# Designing a minibinder for a phage single-stranded DNA binding protein

A site made of beta strands poses a double chemical problem: exposed backbone needs hydrogen-bond partners, while greasy side chains interspersed with charged ones need a complementary cover. Here the site belongs to a single-stranded DNA binding protein from unclassified Caudoviricetes, and the binder has 83 residues. All structures and outcomes below are computed, and real binding may differ.

Target sequence: MAIVILKDVKVGRVFFGGKGAEFVESFTKQDGTTGTKKYSAFFDAPHGLNEGDTGNVSGLLSVKARLWEREGEPAVPMADIVLNSPRFEATGGSDDSDTPF

Starting binder: SKSYVFVIRGYDEFPLPSKDPKKPVVVQLFFDEEDENRYLVVVVRGTSQSIYVMSKATYDKVDGDIEKILEAVENGELELIEQ

The two are predicted to dock like this:
């Protein structure tokens, strides 16, 4: 099995009665541009996380494929990436980029 | 079965044509932030996943070419760690 660790992610959407969370990873692509990727996790109990929280998340990698439909385009296979048995460690709360401009 | 720990940073995704629309196929190549000598490859067919470790030597050969990645999987050039 594969245990994965995602560092410096942000909590996205919270769902499933506070037991589900989306984690958003930002990274530098090989061509130097910034990419983002999203992962889902399901906790055994309400996690208490809020959108915008930052930290590290780990879990057992579980991926399933489905058809993704885009408006006006043919459906394509897409993967849903889930972290099972997730653990989240907060590293500083919200992003501290507080420059108003 | 073996357990591996990866600190991943980003991934490439390769959706593939499938003859069975109930079993869409996606291949994912994850980059290990802590060990630049290995890569995680996931082959997903519907609800079924196969997970492989790819060496740097194989990664340099395939370098994001999905046909070469699939050939490497079929030829047993990757280490299977979950099925």
């Amino acid at each position: 099995m594969a245990i994965v660790i995602l560092k410096d992610v942000k909590v996205g959407r919270v769902f499933f009665g506070g037991k589900g969370a989306e984690f958003v990873e930002s990274f530098t692509k090989q061509d130097g541009t910034t990419g983002t990727k999203k992962y889902s996790a399901f906790f055994d109990a309400p996690h208490g996380l809020n959108e915008g929280d930052t930290g590290n998340v780990s879990g057992l990698l579980s991926v399933k494929a489905r058809l993704w439909e885009r408006e006006g385009e043919p459906a394509v296979p897409m993967a849903d990436i889930v972290l099972n048995s997730p653990r989240f460690e907060a590293t500083g709360g919200s992003d501290d980029s507080d420059t108003p401009f | 079965s073996k357990s591996y720990v990866f600190v991943i940073r980003g991934y490439d995704e390769f959706p593939l044509p499938s003859k069975d629309p109930k079993k869409p196929v996606v291949v994912q190549l994850f980059f290990d932030e802590e060990d630049e000598n290995r890569y995680l490859v996931v082959v997903v067919r519907g609800t079924s996943q196969s997970i492989y470790v790819m060496s740097k030597a194989t990664y340099d050969k395939v370098d994001g070419d999905i046909e070469k990645i699939l050939e490497a999987v079929e030829n047993g050039e990757l280490e299977l760690i979950e099925q």

In the starting model, the binder's first strand pairs with target M1, I3 and I5, while its neighboring strands and loops lie against target L61 through L67 and P77 through I81. Each variant makes swaps in the current lead, the best binder so far, and is compared with it.

1. Would V25->I be a step backward for predicted binding? No, more like standing still, so the lead is unchanged. On the binder's second strand, valine only grazes target P77, and isoleucine does the same. The extra carbon apparently finds little to touch.

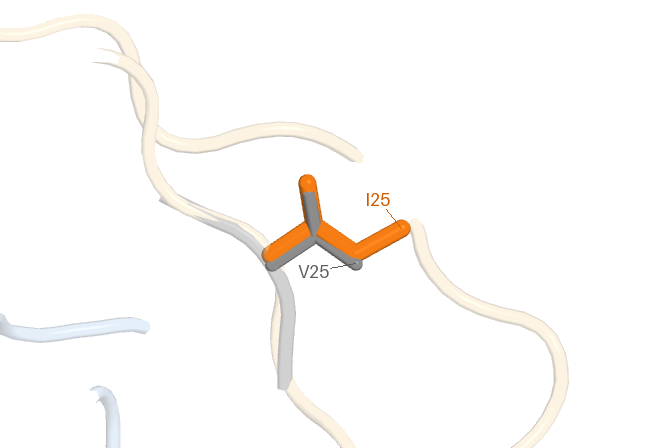
V25->I has no target residue near enough to draw; close-ups show old side chains in gray, new ones in orange and target residues in blue. Each close-up shows one of several predicted models, with close polar atoms joined by dashes; the text counts only contacts that most of the models share.

2. Where does the variant with L16->F and P24->L land relative to the current lead? Below it in predicted binding, and it is dropped. Both loop positions keep their partners: 16 brushes target P77, and 24 rests on target A65, R66, L67 and P77. However, binder V26 loses target P77 and A79. Removing proline's rigidity may unsettle the neighboring strand, though either swap could be responsible.

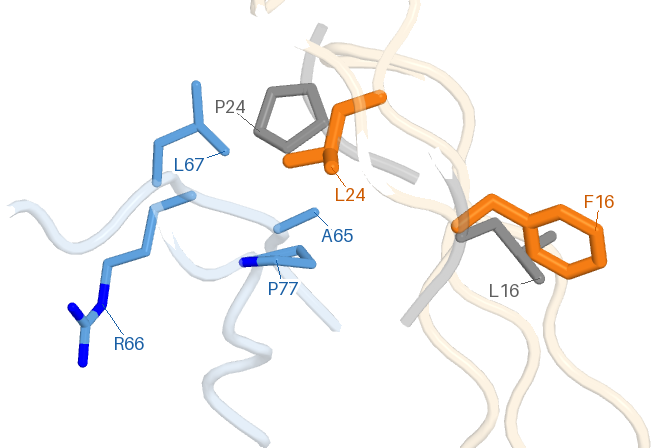
P24->L and L16->F, with target A65, R66, L67 and P77.

3. Does V7->M make a better or a worse binder? Neither; predicted binding stays comparable, and valine remains. Methionine on the first strand lies against target I5 and K7 just as valine does. Binder E34 loses its salt bridge to target K7, suggesting that this ion pair is not essential.

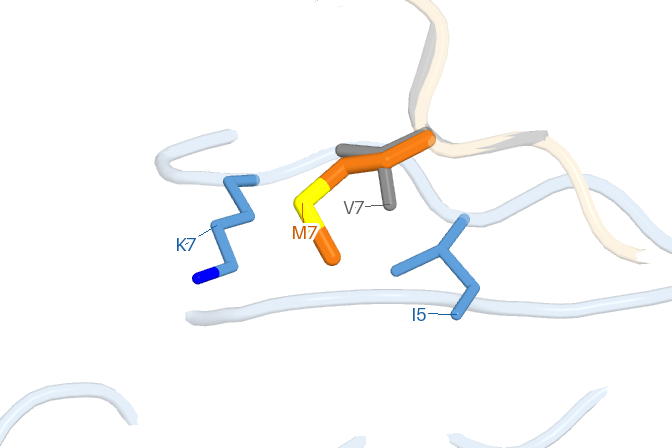
V7->M beside target I5 and K7.

4. How is predicted binding affected by Y11->E with I51->L? Very negatively, and the pair is discarded. In the lead, first-strand Y11 lies against target K37, Y39 and I81, and fourth-strand I51 touches target A2. The variant has no reliable pose, so its contacts are unknown. Replacing a broad ring with a charge could be costly, but this variant cannot separate the swaps.

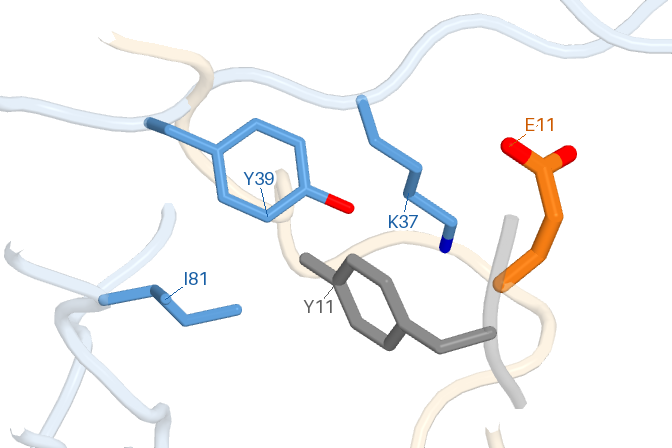
Y11->E, overlaid on the earlier design's pose, with target K37, Y39 and I81.

5. Is F30->M a step backward? Yes, predicted binding worsens, so phenylalanine stays. On the second strand, its ring spans target L61 and I81, whereas methionine reaches only L61. Binder T47 also loses target K64. A flat, rigid ring probably covers this greasy patch better than a flexible chain.

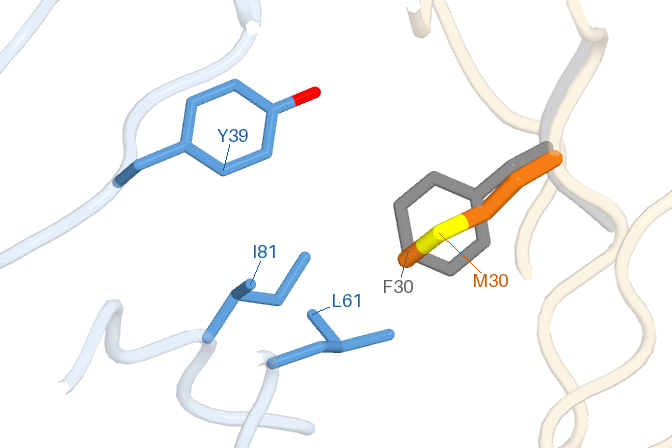
F30->M with target Y39, L61 and I81.

6. Where does I51->L alone land? Above the current lead in predicted binding, and it becomes the new lead. Isoleucine rests on target A2, while leucine only skims A2 and L61. Binder F30 loses target L61, and binder I81 loses a backbone hydrogen bond to target M1, so the contacts do not explain the gain. The result does point to Y11->E as the likely trouble in variant 4.

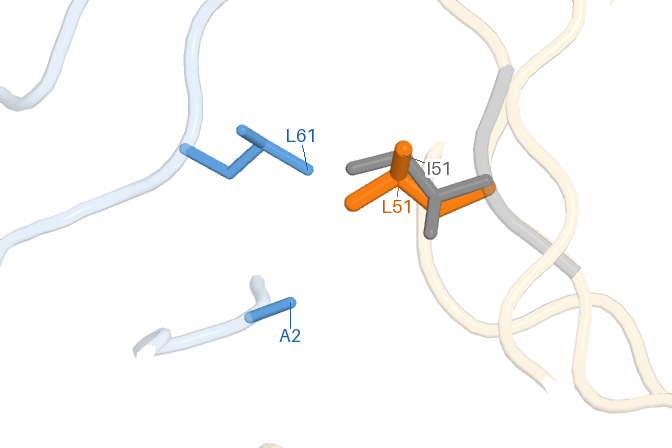
I51->L near target A2 and L61.

7. Is the binder better or worse with T47->A? Neither, by prediction, and the lead stands. Fourth-strand threonine leans on target K64, which alanine scarcely reaches, while binder L51 settles against target A2. The threonine contact appears dispensable.

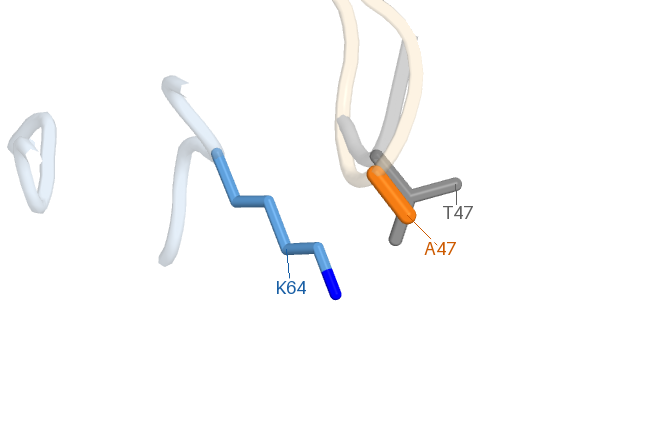
T47->A beside target K64.

8. What do V44->I and E82->M do to predicted binding? They weaken it greatly, and neither is kept. Third-strand V44 covers target V63, K64 and A65, but isoleucine here retains only A65. On the fifth strand, E82 rests against target M1, whereas methionine merely brushes M1 and L61. Binder P24 and V26 also shed contacts, suggesting a wider shift that cannot be assigned to either swap from this variant alone.

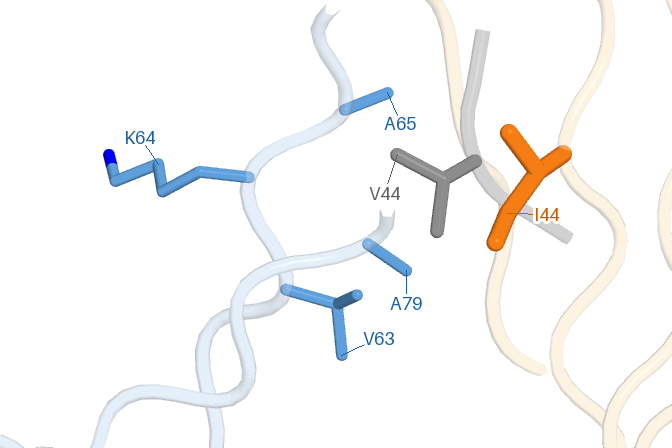
V44->I with target V63, K64, A65 and A79.

9. Would Y11->H set the binder back? Yes, predicted binding falls, and tyrosine stays. Histidine preserves a backbone hydrogen bond to target K37 but gives up tyrosine's packing against K37, Y39 and I81. Despite new contacts elsewhere, binder P24 also loses target A65, R66 and L67. Together with variant 4, this suggests that a large, less polar ring suits position 11 in this lead.

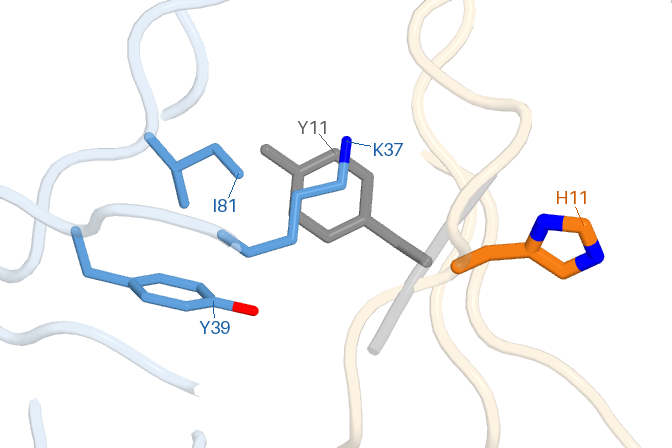
Y11->H with target K37, Y39 and I81.

10. Where does E13->N stand against the current lead? On par in the prediction, so glutamate remains. Both side chains barely reach target A79 from the first strand, and the charge seems to matter little in this pose.

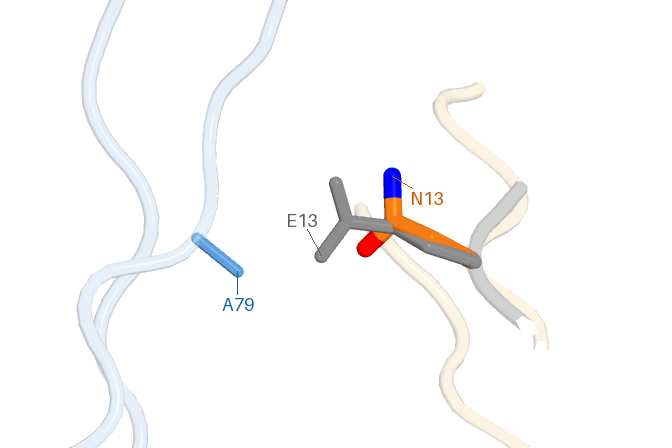
E13->N near target A79.

11. Does V26->A give a better or a worse binder? A far worse one, as modelled, and it is rejected. Second-strand valine sits against target P77, M78 and A79, while alanine makes no lasting contact. Hydrogen bonds from binder G46 to target A65 and from binder Q49 to target L61 also disappear. A lone methyl group is probably too short to support this part of the interface.

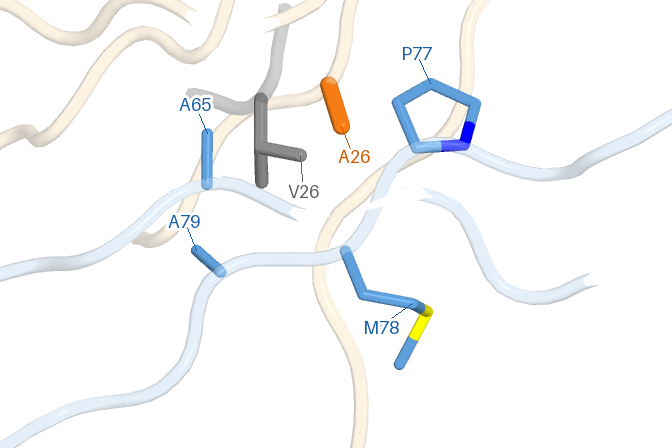
V26->A with target A65, P77, M78 and A79.

12. How does predicted binding respond to S3->V with G10->F? Positively, and both first-strand swaps enter the lead. Serine hardly touches target M1, but valine nestles against M1 and I3. Phenylalanine keeps glycine's backbone hydrogen bond to target E25 and adds packing against F27 and K37. Binder E13 gains a salt bridge to target K37 as binder Y11 lets go of that lysine, and binder F30 meets target Y39. Burying more nonpolar surface plausibly helps, though each swap's share is unknown.

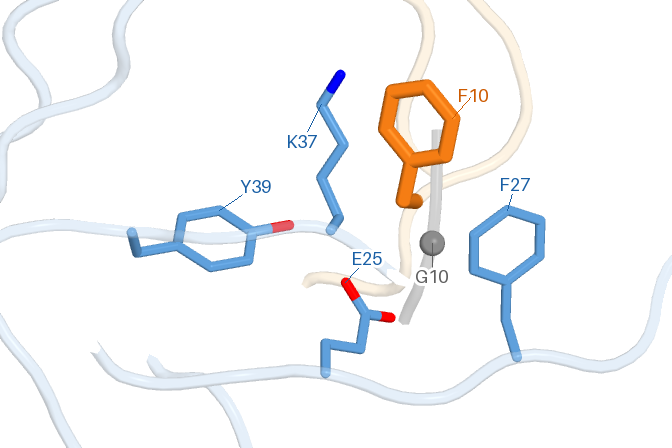
G10->F with target E25, F27, K37 and Y39.

13. Is V7->N a step backward? No, predicted binding holds about level, and the lead is retained. Asparagine keeps valine's contact with target I5 but loses K7, while binder Y11 and D12 pick up target Q30. With methionine also tolerated, position 7 seems undemanding, perhaps because strand pairing relies on the backbone.

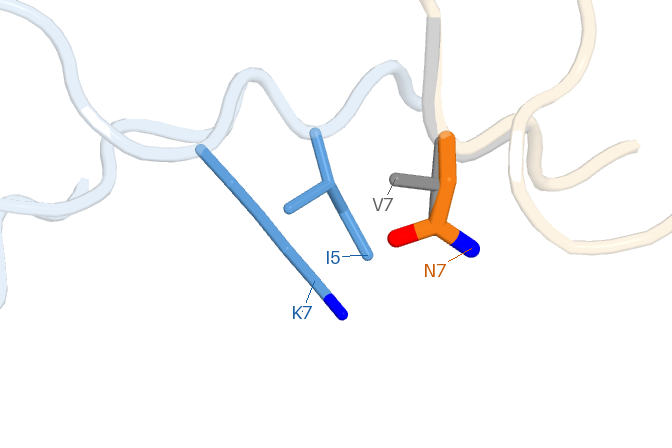
V7->N beside target I5 and K7.

14. Where does V5->I with V26->K land? Level with the current lead in predicted binding, and it is not adopted. First-strand V5 rests on target I3, while isoleucine skims I3 and I5. Lysine at 26 gives up target M78 and A79 but still lies against P77 and hydrogen-bonds to its backbone. Unlike alanine, it offers a long carbon chain and a polar tip, which may compensate, although the other swap clouds the comparison.

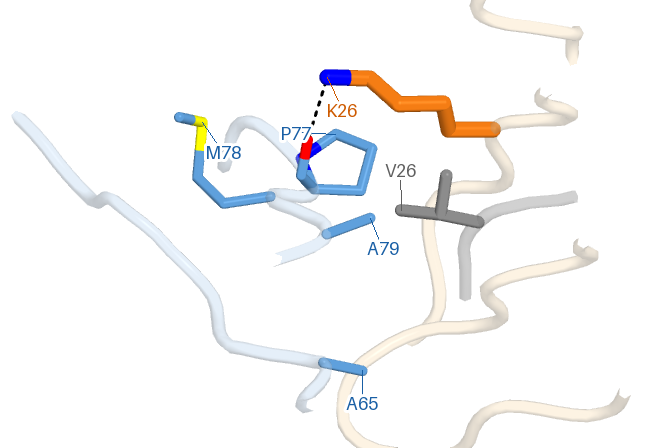
V26->K with target A65, P77, M78 and A79.

15. Do F10->I and I81->S make a better or a worse binder? A much worse one, by prediction, so both are dropped. Isoleucine at 10 keeps the backbone hydrogen bond to target E25 and packs against E25, F27 and K37. On the binder's fifth strand, I81 covers target M1, which serine barely reaches. Losing that greasy cover could explain the decline, but so could losing the aromatic ring.

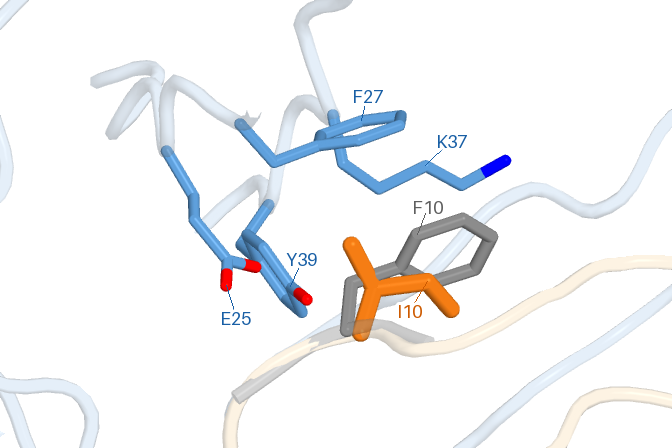
F10->I with target E25, F27, K37 and Y39.

16. How is predicted binding affected by P15->L with V44->Y? Negatively, and the lead stays. First-strand proline touches target P77, and leucine adds M78. Tyrosine at 44 keeps target V63 and A65 but loses K64, while binder V3 and V5 both slip off target I3. The bulky ring or the missing proline may displace the binder's sheet; the two effects cannot be separated.

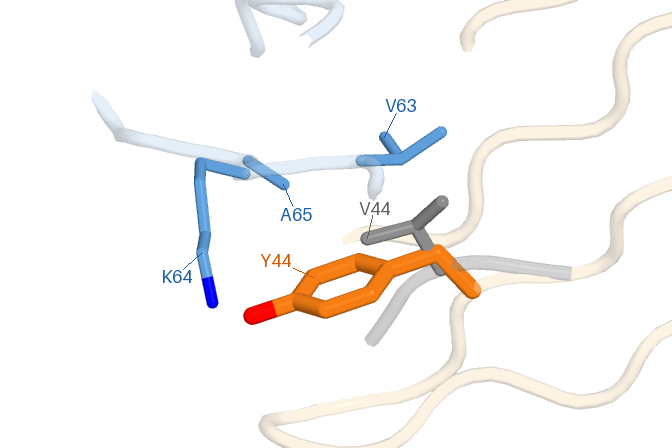
V44->Y with target V63, K64 and A65.

17. Would V44->I on its own be a step backward? No, predicted binding is about the same, and valine stays. Isoleucine now keeps valine's contacts with target V63, K64 and A65. This casts suspicion on E82->M, or the combination, in variant 8, although the lead has changed since then.

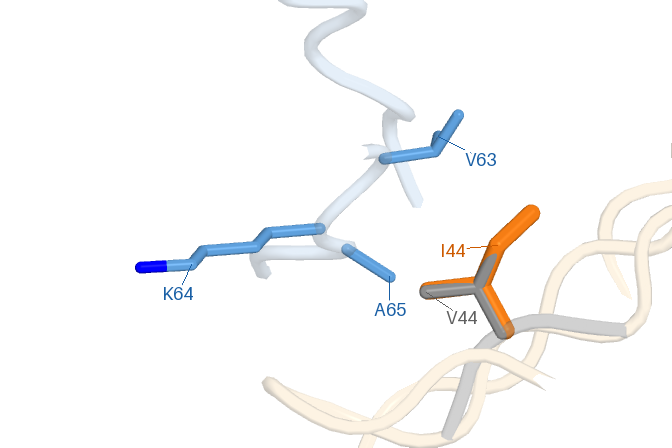
V44->I with target V63, K64 and A65.

The best design overall is variant 12, which carries S3->V, G10->F and I51->L. Its modelled interface is confident, and its predicted binding is far better than that of the start.

Final binder: SKVYVFVIRFYDEFPLPSKDPKKPVVVQLFFDEEDENRYLVVVVRGTSQSLYVMSKATYDKVDGDIEKILEAVENGELELIEQ

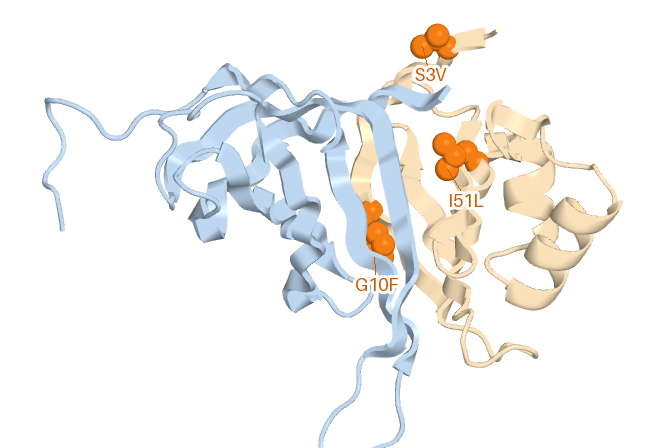
The final complex, with the target in pale blue, the binder in pale orange and side chains that differ from the start as orange spheres.

The predictions favor a paired strand surrounded by well-fitted nonpolar side chains. Binder Y4, F6 and I8 make the backbone hydrogen bonds to target M1, I3 and I5, while binder G46 and Q49 hold the target backbone at L61, V63 and A65. Greasy residues at binder 3 and 81 cover target M1, and phenylalanine at 10 meets target F27 and K37, though these were only changed in pairs. Leucine is preferred at binder 51, for unclear reasons.

The models also favor aromatic rings at binder 11 and 30, at least before F10 arrives, valine or isoleucine at 44, and enough side chain at 26 to reach target P77. Binder 7, 13, 25 and 47 tolerate the swaps tried. The changes to avoid are alanine at 26, histidine or probably glutamate at 11, and methionine at 30. Replacing binder P15, P24 or E82, or putting tyrosine at 44, also calls for caution, since each occurs in a pair predicted to bind more weakly.